Scientist: The target is a nucleotidyltransferase family protein from a Deltaproteobacteria bacterium: MMDTSHKLQKLIAKAIATKDKLERQIYVAAVISSAFEKKGIQTVLVGGAVVEYYTAGGYTTADIDMILPPLEKEEVESVMKELGFERFEDYRHWLHPDIPVPVEFPPGPLQVGHLLIQEVNEIEVEKIKLKILKVEDILLDRLIMAQEWKDLQTQIQAEMLMYAHYAEIDWAYVHQKSSQFGILKQFQKVQRRVKQRVKGK

The starting nanobody, numbered sequentially along its chain, is: QVQLVESGGGLVQPRGSLRLSCAASGFTVTSALMSWYRQAPGKEREMVSTIFGTIGAINYSDSVKGRFTISRDNAKNTVYLHMNSLKPEDTAVYYCNALSKSLNPWGQGTQVTVSS

Colleague: All structures and outcomes here are computed rather than measured, with each effect drawn from comparing predicted interfaces.

Scientist: What does N59S in the nanobody's CDR2 do?

Colleague: It is computed to be favorable and becomes the baseline. Serine lies against target I123 just as asparagine does, while binder N104 loses its packing with target Y163. A smaller side chain may fit better beside the target strand, though the contacts don't establish that.

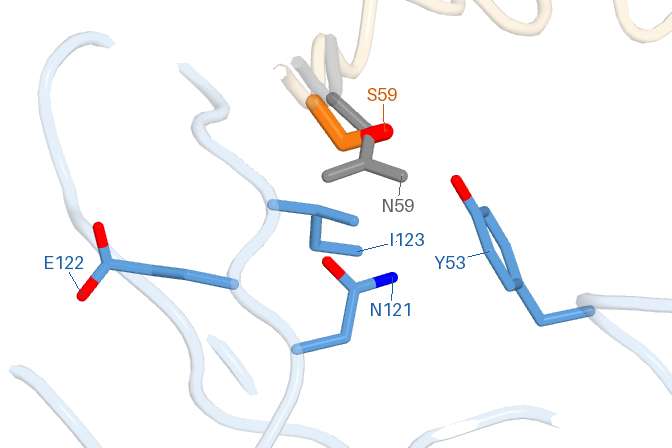
N59S near target N121, E122 and I123, with the old side chain gray, the new one orange and target residues blue. In every panel, a dashed line is a polar contact in that particular model; some don't hold up in repeat predictions, and the text doesn't count them.

Scientist: With S59 in place, what about L33D in CDR1?

Colleague: That is predicted to be highly damaging. Leucine only grazes target Y53 and A56, yet with aspartate no reliable complex emerges. A short acid may lose its surrounding water there without finding a partner.

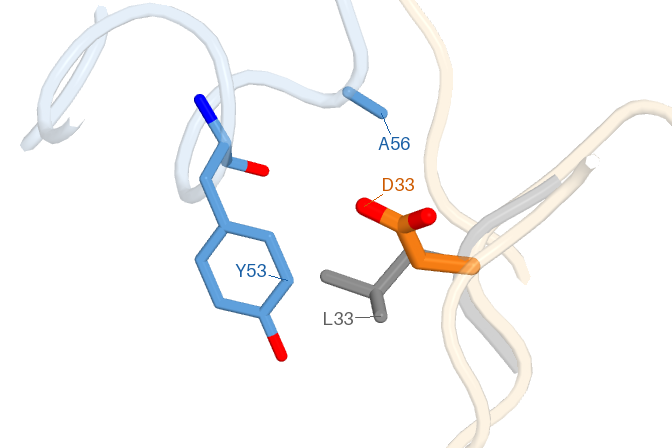
L33D, laid onto the baseline pose beside target Y53 and A56.

Scientist: And the longer acid, L33E?

Colleague: This candidate is expected to be a weaker binder. Glutamate reaches target A56, and binder S59 gains hydrogen bonds, but binder F52 loses its packing with A56, as does binder M47 with target E168. Neither acid seems suited to this position.

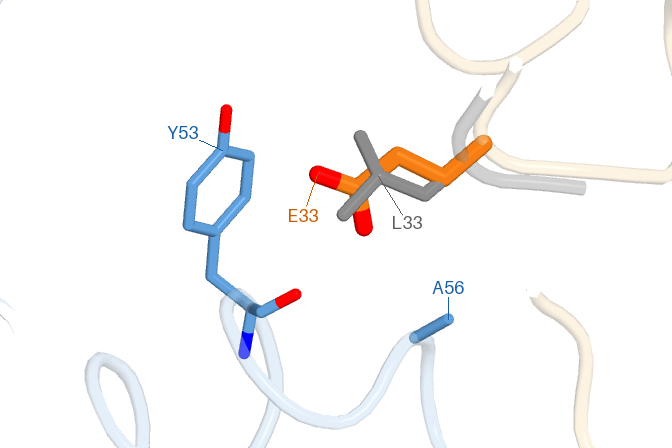
L33E beside target Y53 and A56.

Scientist: How does L99D in CDR3 fare?

Colleague: It is computed to be very unfavorable. Leucine rests against target T55, A56 and A164, whereas the aspartate candidate cannot be placed with confidence. Those small, uncharged residues probably favor a nonpolar partner and offer little to stabilize a charge.

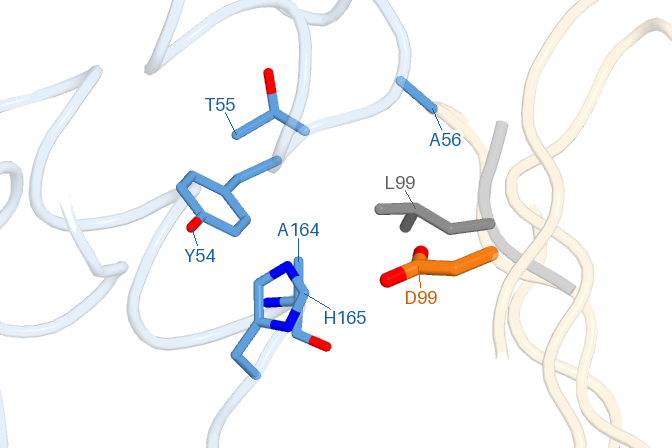
L99D with target T55, A56 and A164.

Scientist: Back in CDR2, what does S59D give?

Colleague: A much weaker binder is expected. Serine sits against target I123, but aspartate leaves the binding arrangement uncertain. Target E122 and E124 flank that spot, so repulsion is a plausible cause.

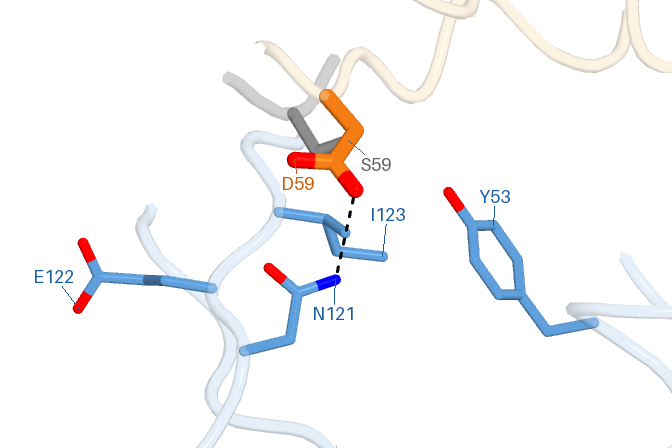
S59D near target N121, E122 and I123.

Scientist: What about I55L+I58V+S59D+S100D, spanning CDR2 and CDR3?

Colleague: The set is predicted to be severely damaging, with no dependable pose. In the baseline, binder I55 nestles among target E23, I26, Y27 and V125, binder I58 pairs its backbone with target E124, and binder S100 skims target A56. S59D is damaging alone and could suffice as an explanation, so the other changes cannot be judged.

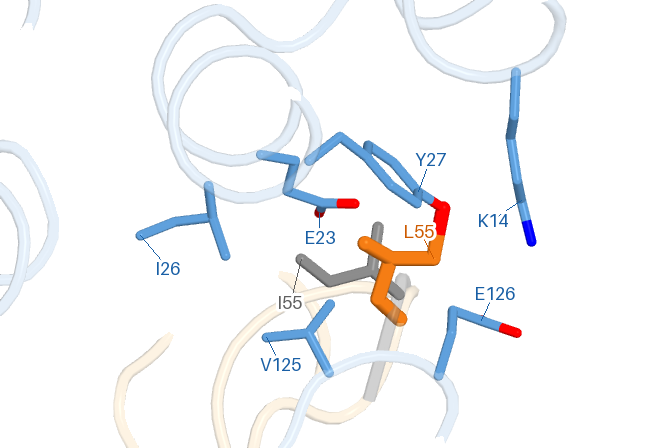
I55L among target E23, I26, Y27 and V125.

Scientist: And L99W in CDR3?

Colleague: Tryptophan is computed to be strongly unfavorable. Leucine's fit against target T55, A56 and A164 gives way to an unresolved complex. Taken with the aspartate result, this suggests that the patch needs moderate size as well as nonpolar character.

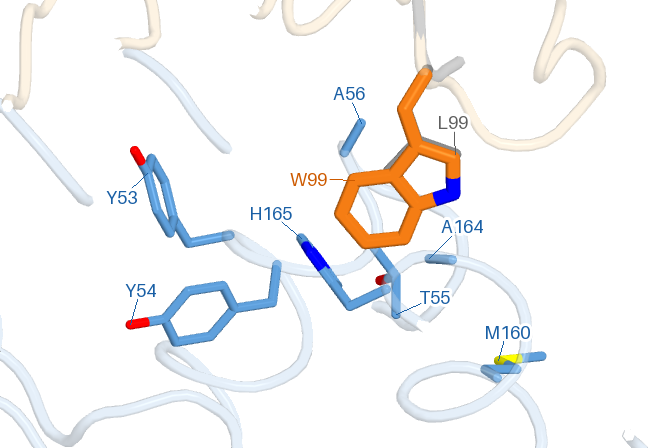
L99W, laid onto the baseline pose near target T55, A56 and A164.

Scientist: What happens with F52L in CDR2?

Colleague: It is predicted to be advantageous and joins S59 in the baseline. Phenylalanine contacts target L22, E23, I26 and A56, while leucine keeps L22 and settles against target Y53. The smaller, branched side chain may match this largely hydrophobic surface better than a flat ring.

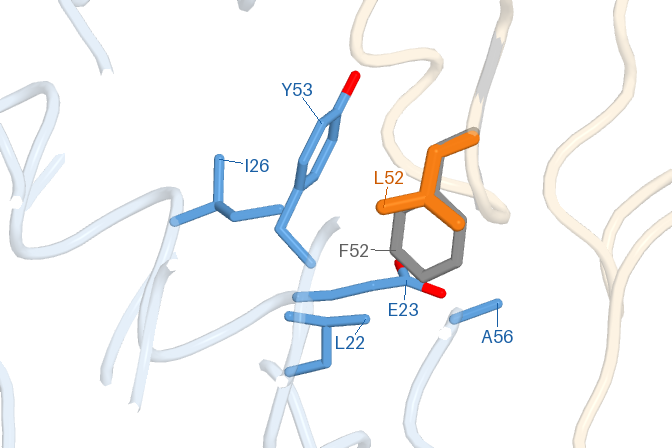
F52L among target L22, E23, I26, Y53 and A56.

Scientist: How about L33K+T54E+I55L+G56P, across CDR1 and CDR2?

Colleague: This candidate is expected to be a stronger binder, and all four changes carry forward. Where binder L33 makes only glancing contact, K33 lies along target Y53 and hydrogen-bonds to its backbone. Binder E54 trades threonine's side-chain hydrogen bond with target E23 for a salt bridge to target K14, keeping its backbone bond to E23 despite their like charges.

Binder L55 retains target Y27 and V125, gives up E23 and I26, and reaches K14. Proline, like the glycine it replaces, hardly meets the target but may stiffen the loop. Binder S59 also gains hydrogen bonds to target N121 and the E122 backbone, while some framework packing on target A167 and E168 disappears. No single change can take the credit.

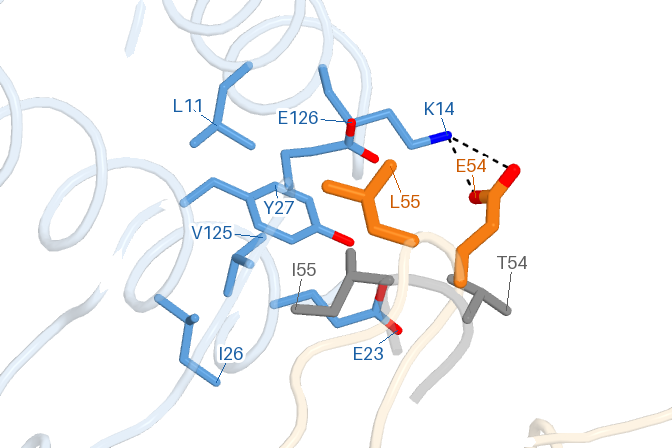
I55L and T54E near target K14, E23, Y27 and V125.

Scientist: From there, what does E54I+I58L+L99F+S100N do in CDR2 and CDR3?

Colleague: It is computed to be unfavorable. Binder I54 cannot form the salt bridge to target K14, and binder F99 exchanges target A56 for Y163. Binder K33 shifts from target Y53 to H165, while binder positions 58 and 100 keep their contacts. The missing bridge may contribute, but the effects are entangled.

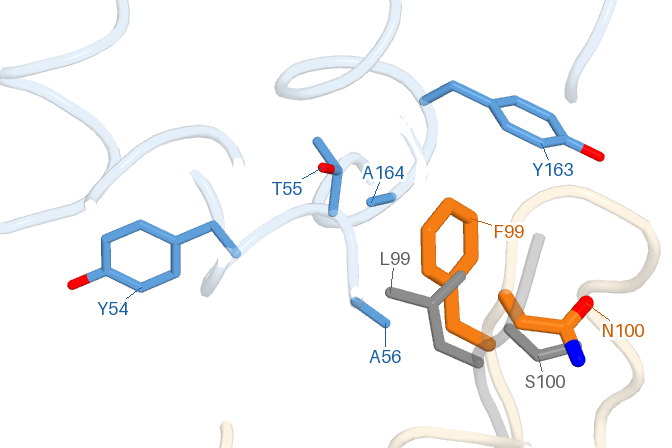
L99F and S100N near target T55, A56, Y163 and A164.

Scientist: And L52F+I58R+S59R+N104K, in the same loops?

Colleague: Together they are predicted to be very damaging, and no trustworthy pose results. They replace binder L52 against target L22 and Y53, binder I58 and S59 along the target strand, and binder N104 near target K201. Arginines might crowd the strand despite its acidity, and lysine might repel K201, but neither idea is tested alone.

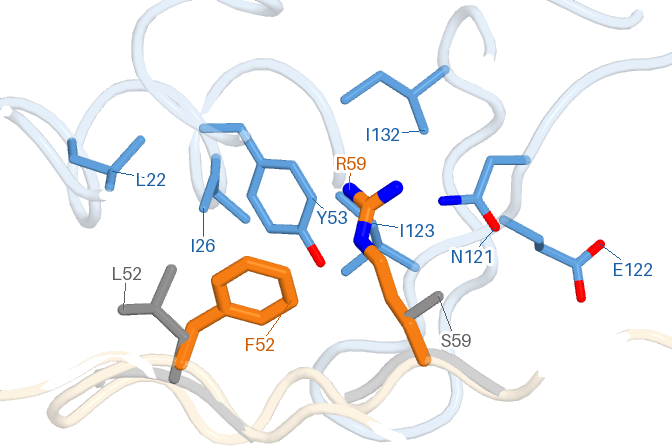
S59R and L52F, laid onto the baseline pose near target L22, Y53, N121 and E122.

Scientist: Within CDR2, what about G53D+E54K+L55D+I58V?

Colleague: Expect a far weaker binder, with no settled placement on the target. Judging from the baseline, binder D53 would approach the acidic target E23, and binder K54 would face target K14 with a like charge. Binder D55 would bring an acid to target Y27 and V125, where leucine packs. Any of these could contribute, as could valine at the backbone pairing.

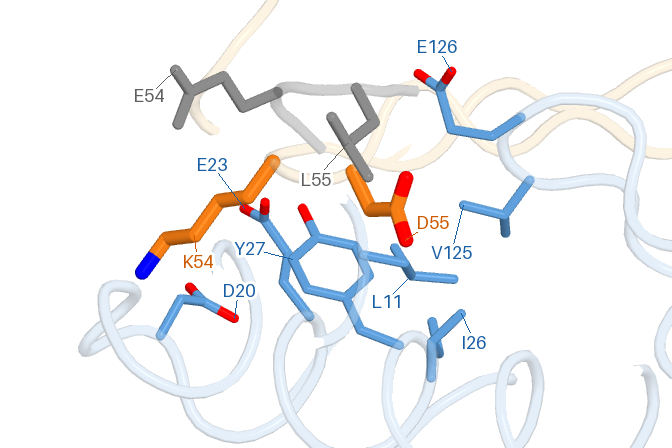
L55D and E54K, laid onto the baseline pose near target E23, Y27 and V125.

Scientist: What comes of L52F+L55I+S59N+K101P?

Colleague: That combination is computed to be highly unfavorable. It restores three starting CDR2 residues: F52 loses target Y53, I55 moves from target K14 and V125 toward E23 and E126, and N59 touches target I123 without serine's hydrogen bonds. In CDR3, proline meets target G57, where lysine only brushes target A56. The result agrees with the earlier single changes at 52 and 59, though the others may also matter.

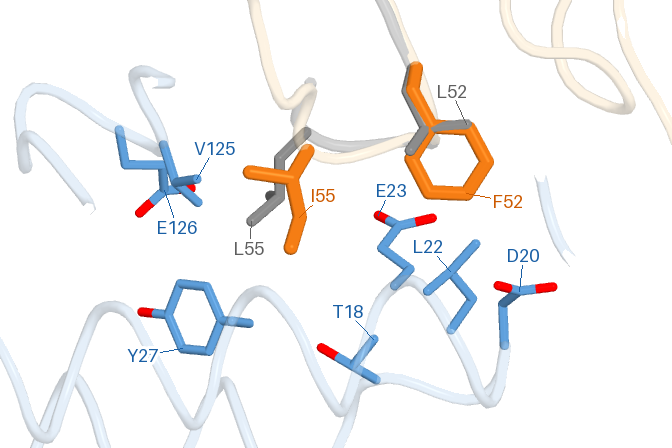
L55I and L52F near target L22, E23, Y27 and E126.

Scientist: What does E54G do by itself?

Colleague: Glycine is expected to make a weaker binder. The backbone bond to target E23 survives, and binder T50 gains a hydrogen bond to target Y53, but the salt bridge to target K14 is gone. That suggests the bridge is useful, although glycine may also loosen the loop.

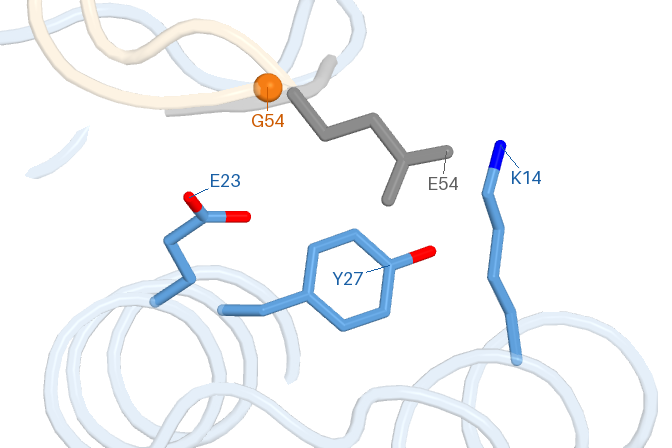
E54G with target K14, E23 and Y27.

Scientist: And N104I in CDR3?

Colleague: It is predicted to be strongly damaging. Asparagine lightly touches target Y163, A164 and K201. Isoleucine packs against Y163, and binder L55 gains contact with target E23, so the contacts don't explain the drop.

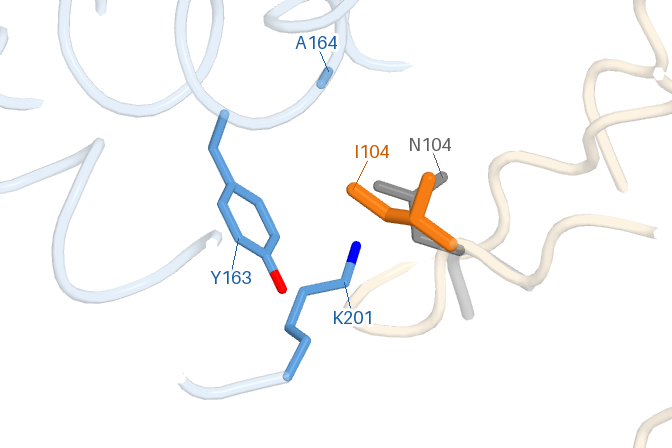
N104I beside target Y163, A164 and K201.

Scientist: How does G53H+E54Q+L55A+A57V in CDR2 turn out?

Colleague: It is computed to be very unfavorable. Binder H53 reaches target L22 as binder L52 loses it, and binder V57 adds target I123 and V125 to alanine's contact with I26. However, neutral Q54 lacks the salt bridge, and binder A55 leaves target K14, Y27 and V125 for E23. Those losses may outweigh the added packing.

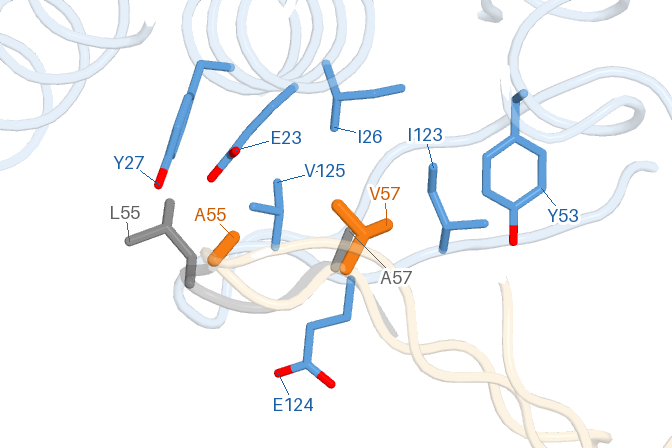
L55A and A57V near target E23, I26, Y27, I123 and V125.

Scientist: What about I58W, also in CDR2?

Colleague: This candidate is expected to be a much weaker binder. The backbone hydrogen bond with target E124 persists, and the ring adds packing on that residue. The contacts offer no clear cause, though such bulk may be awkward beside the strand.

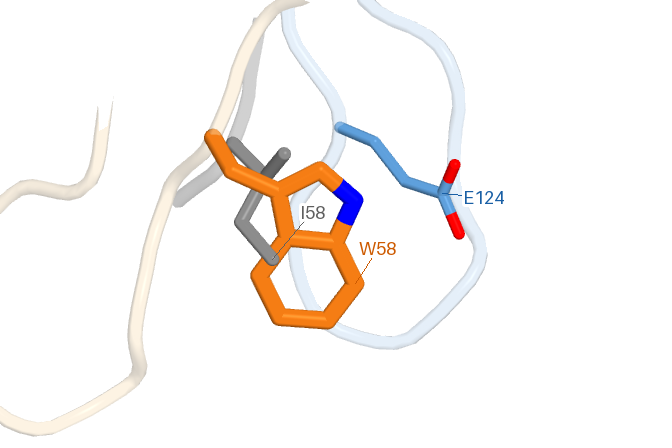
I58W beside target E124.

Scientist: Which design comes out best overall?

Colleague: The baseline carrying L33K+F52L+T54E+I55L+G56P+N59S, which has a confidently predicted interface and is expected to be a far stronger binder than the start. Its sequence is: QVQLVESGGGLVQPRGSLRLSCAASGFTVTSAKMSWYRQAPGKEREMVSTILGELPAISYSDSVKGRFTISRDNAKNTVYLHMNSLKPEDTAVYYCNALSKSLNPWGQGTQVTVSS

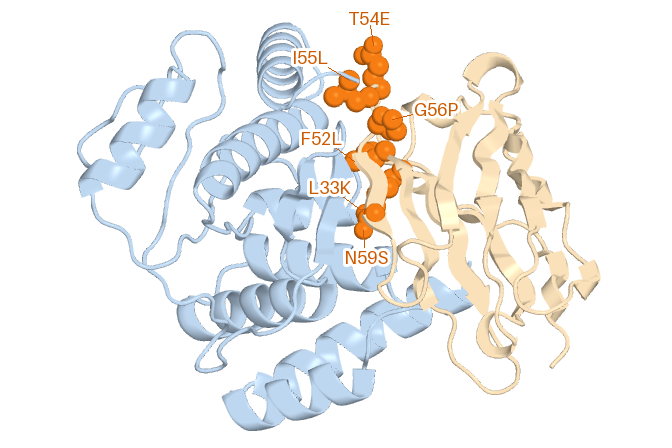
The final complex, with the target pale blue, the binder pale orange and side chains that differ from the start as orange spheres.

Scientist: So what does this target want from a binder?

Colleague: The predictions favor medium-sized aliphatic side chains on its nonpolar patches: binder L52 on target L22 and Y53, binder L55 on target K14, Y27 and V125, and binder L99 on target T55, A56 and A164. Along the target strand from N121 to E124, they favor backbone pairing through binder I58 and a small hydrogen-bonding serine at 59.

Charged residues appear to do best with specific partners. Binder E54 pairs with target K14, and binder K33 with the target Y53 backbone, although K33 and L55 are supported only as part of a group. The framework completes the interface, with Y37 on target E168, R45 on target A167 and K65 bridging to target E122.

The predictions argue against acids at binder positions 33, 59 and 99, tryptophan at 58 or 99, glycine at 54 and isoleucine at 104, even where the change adds a contact.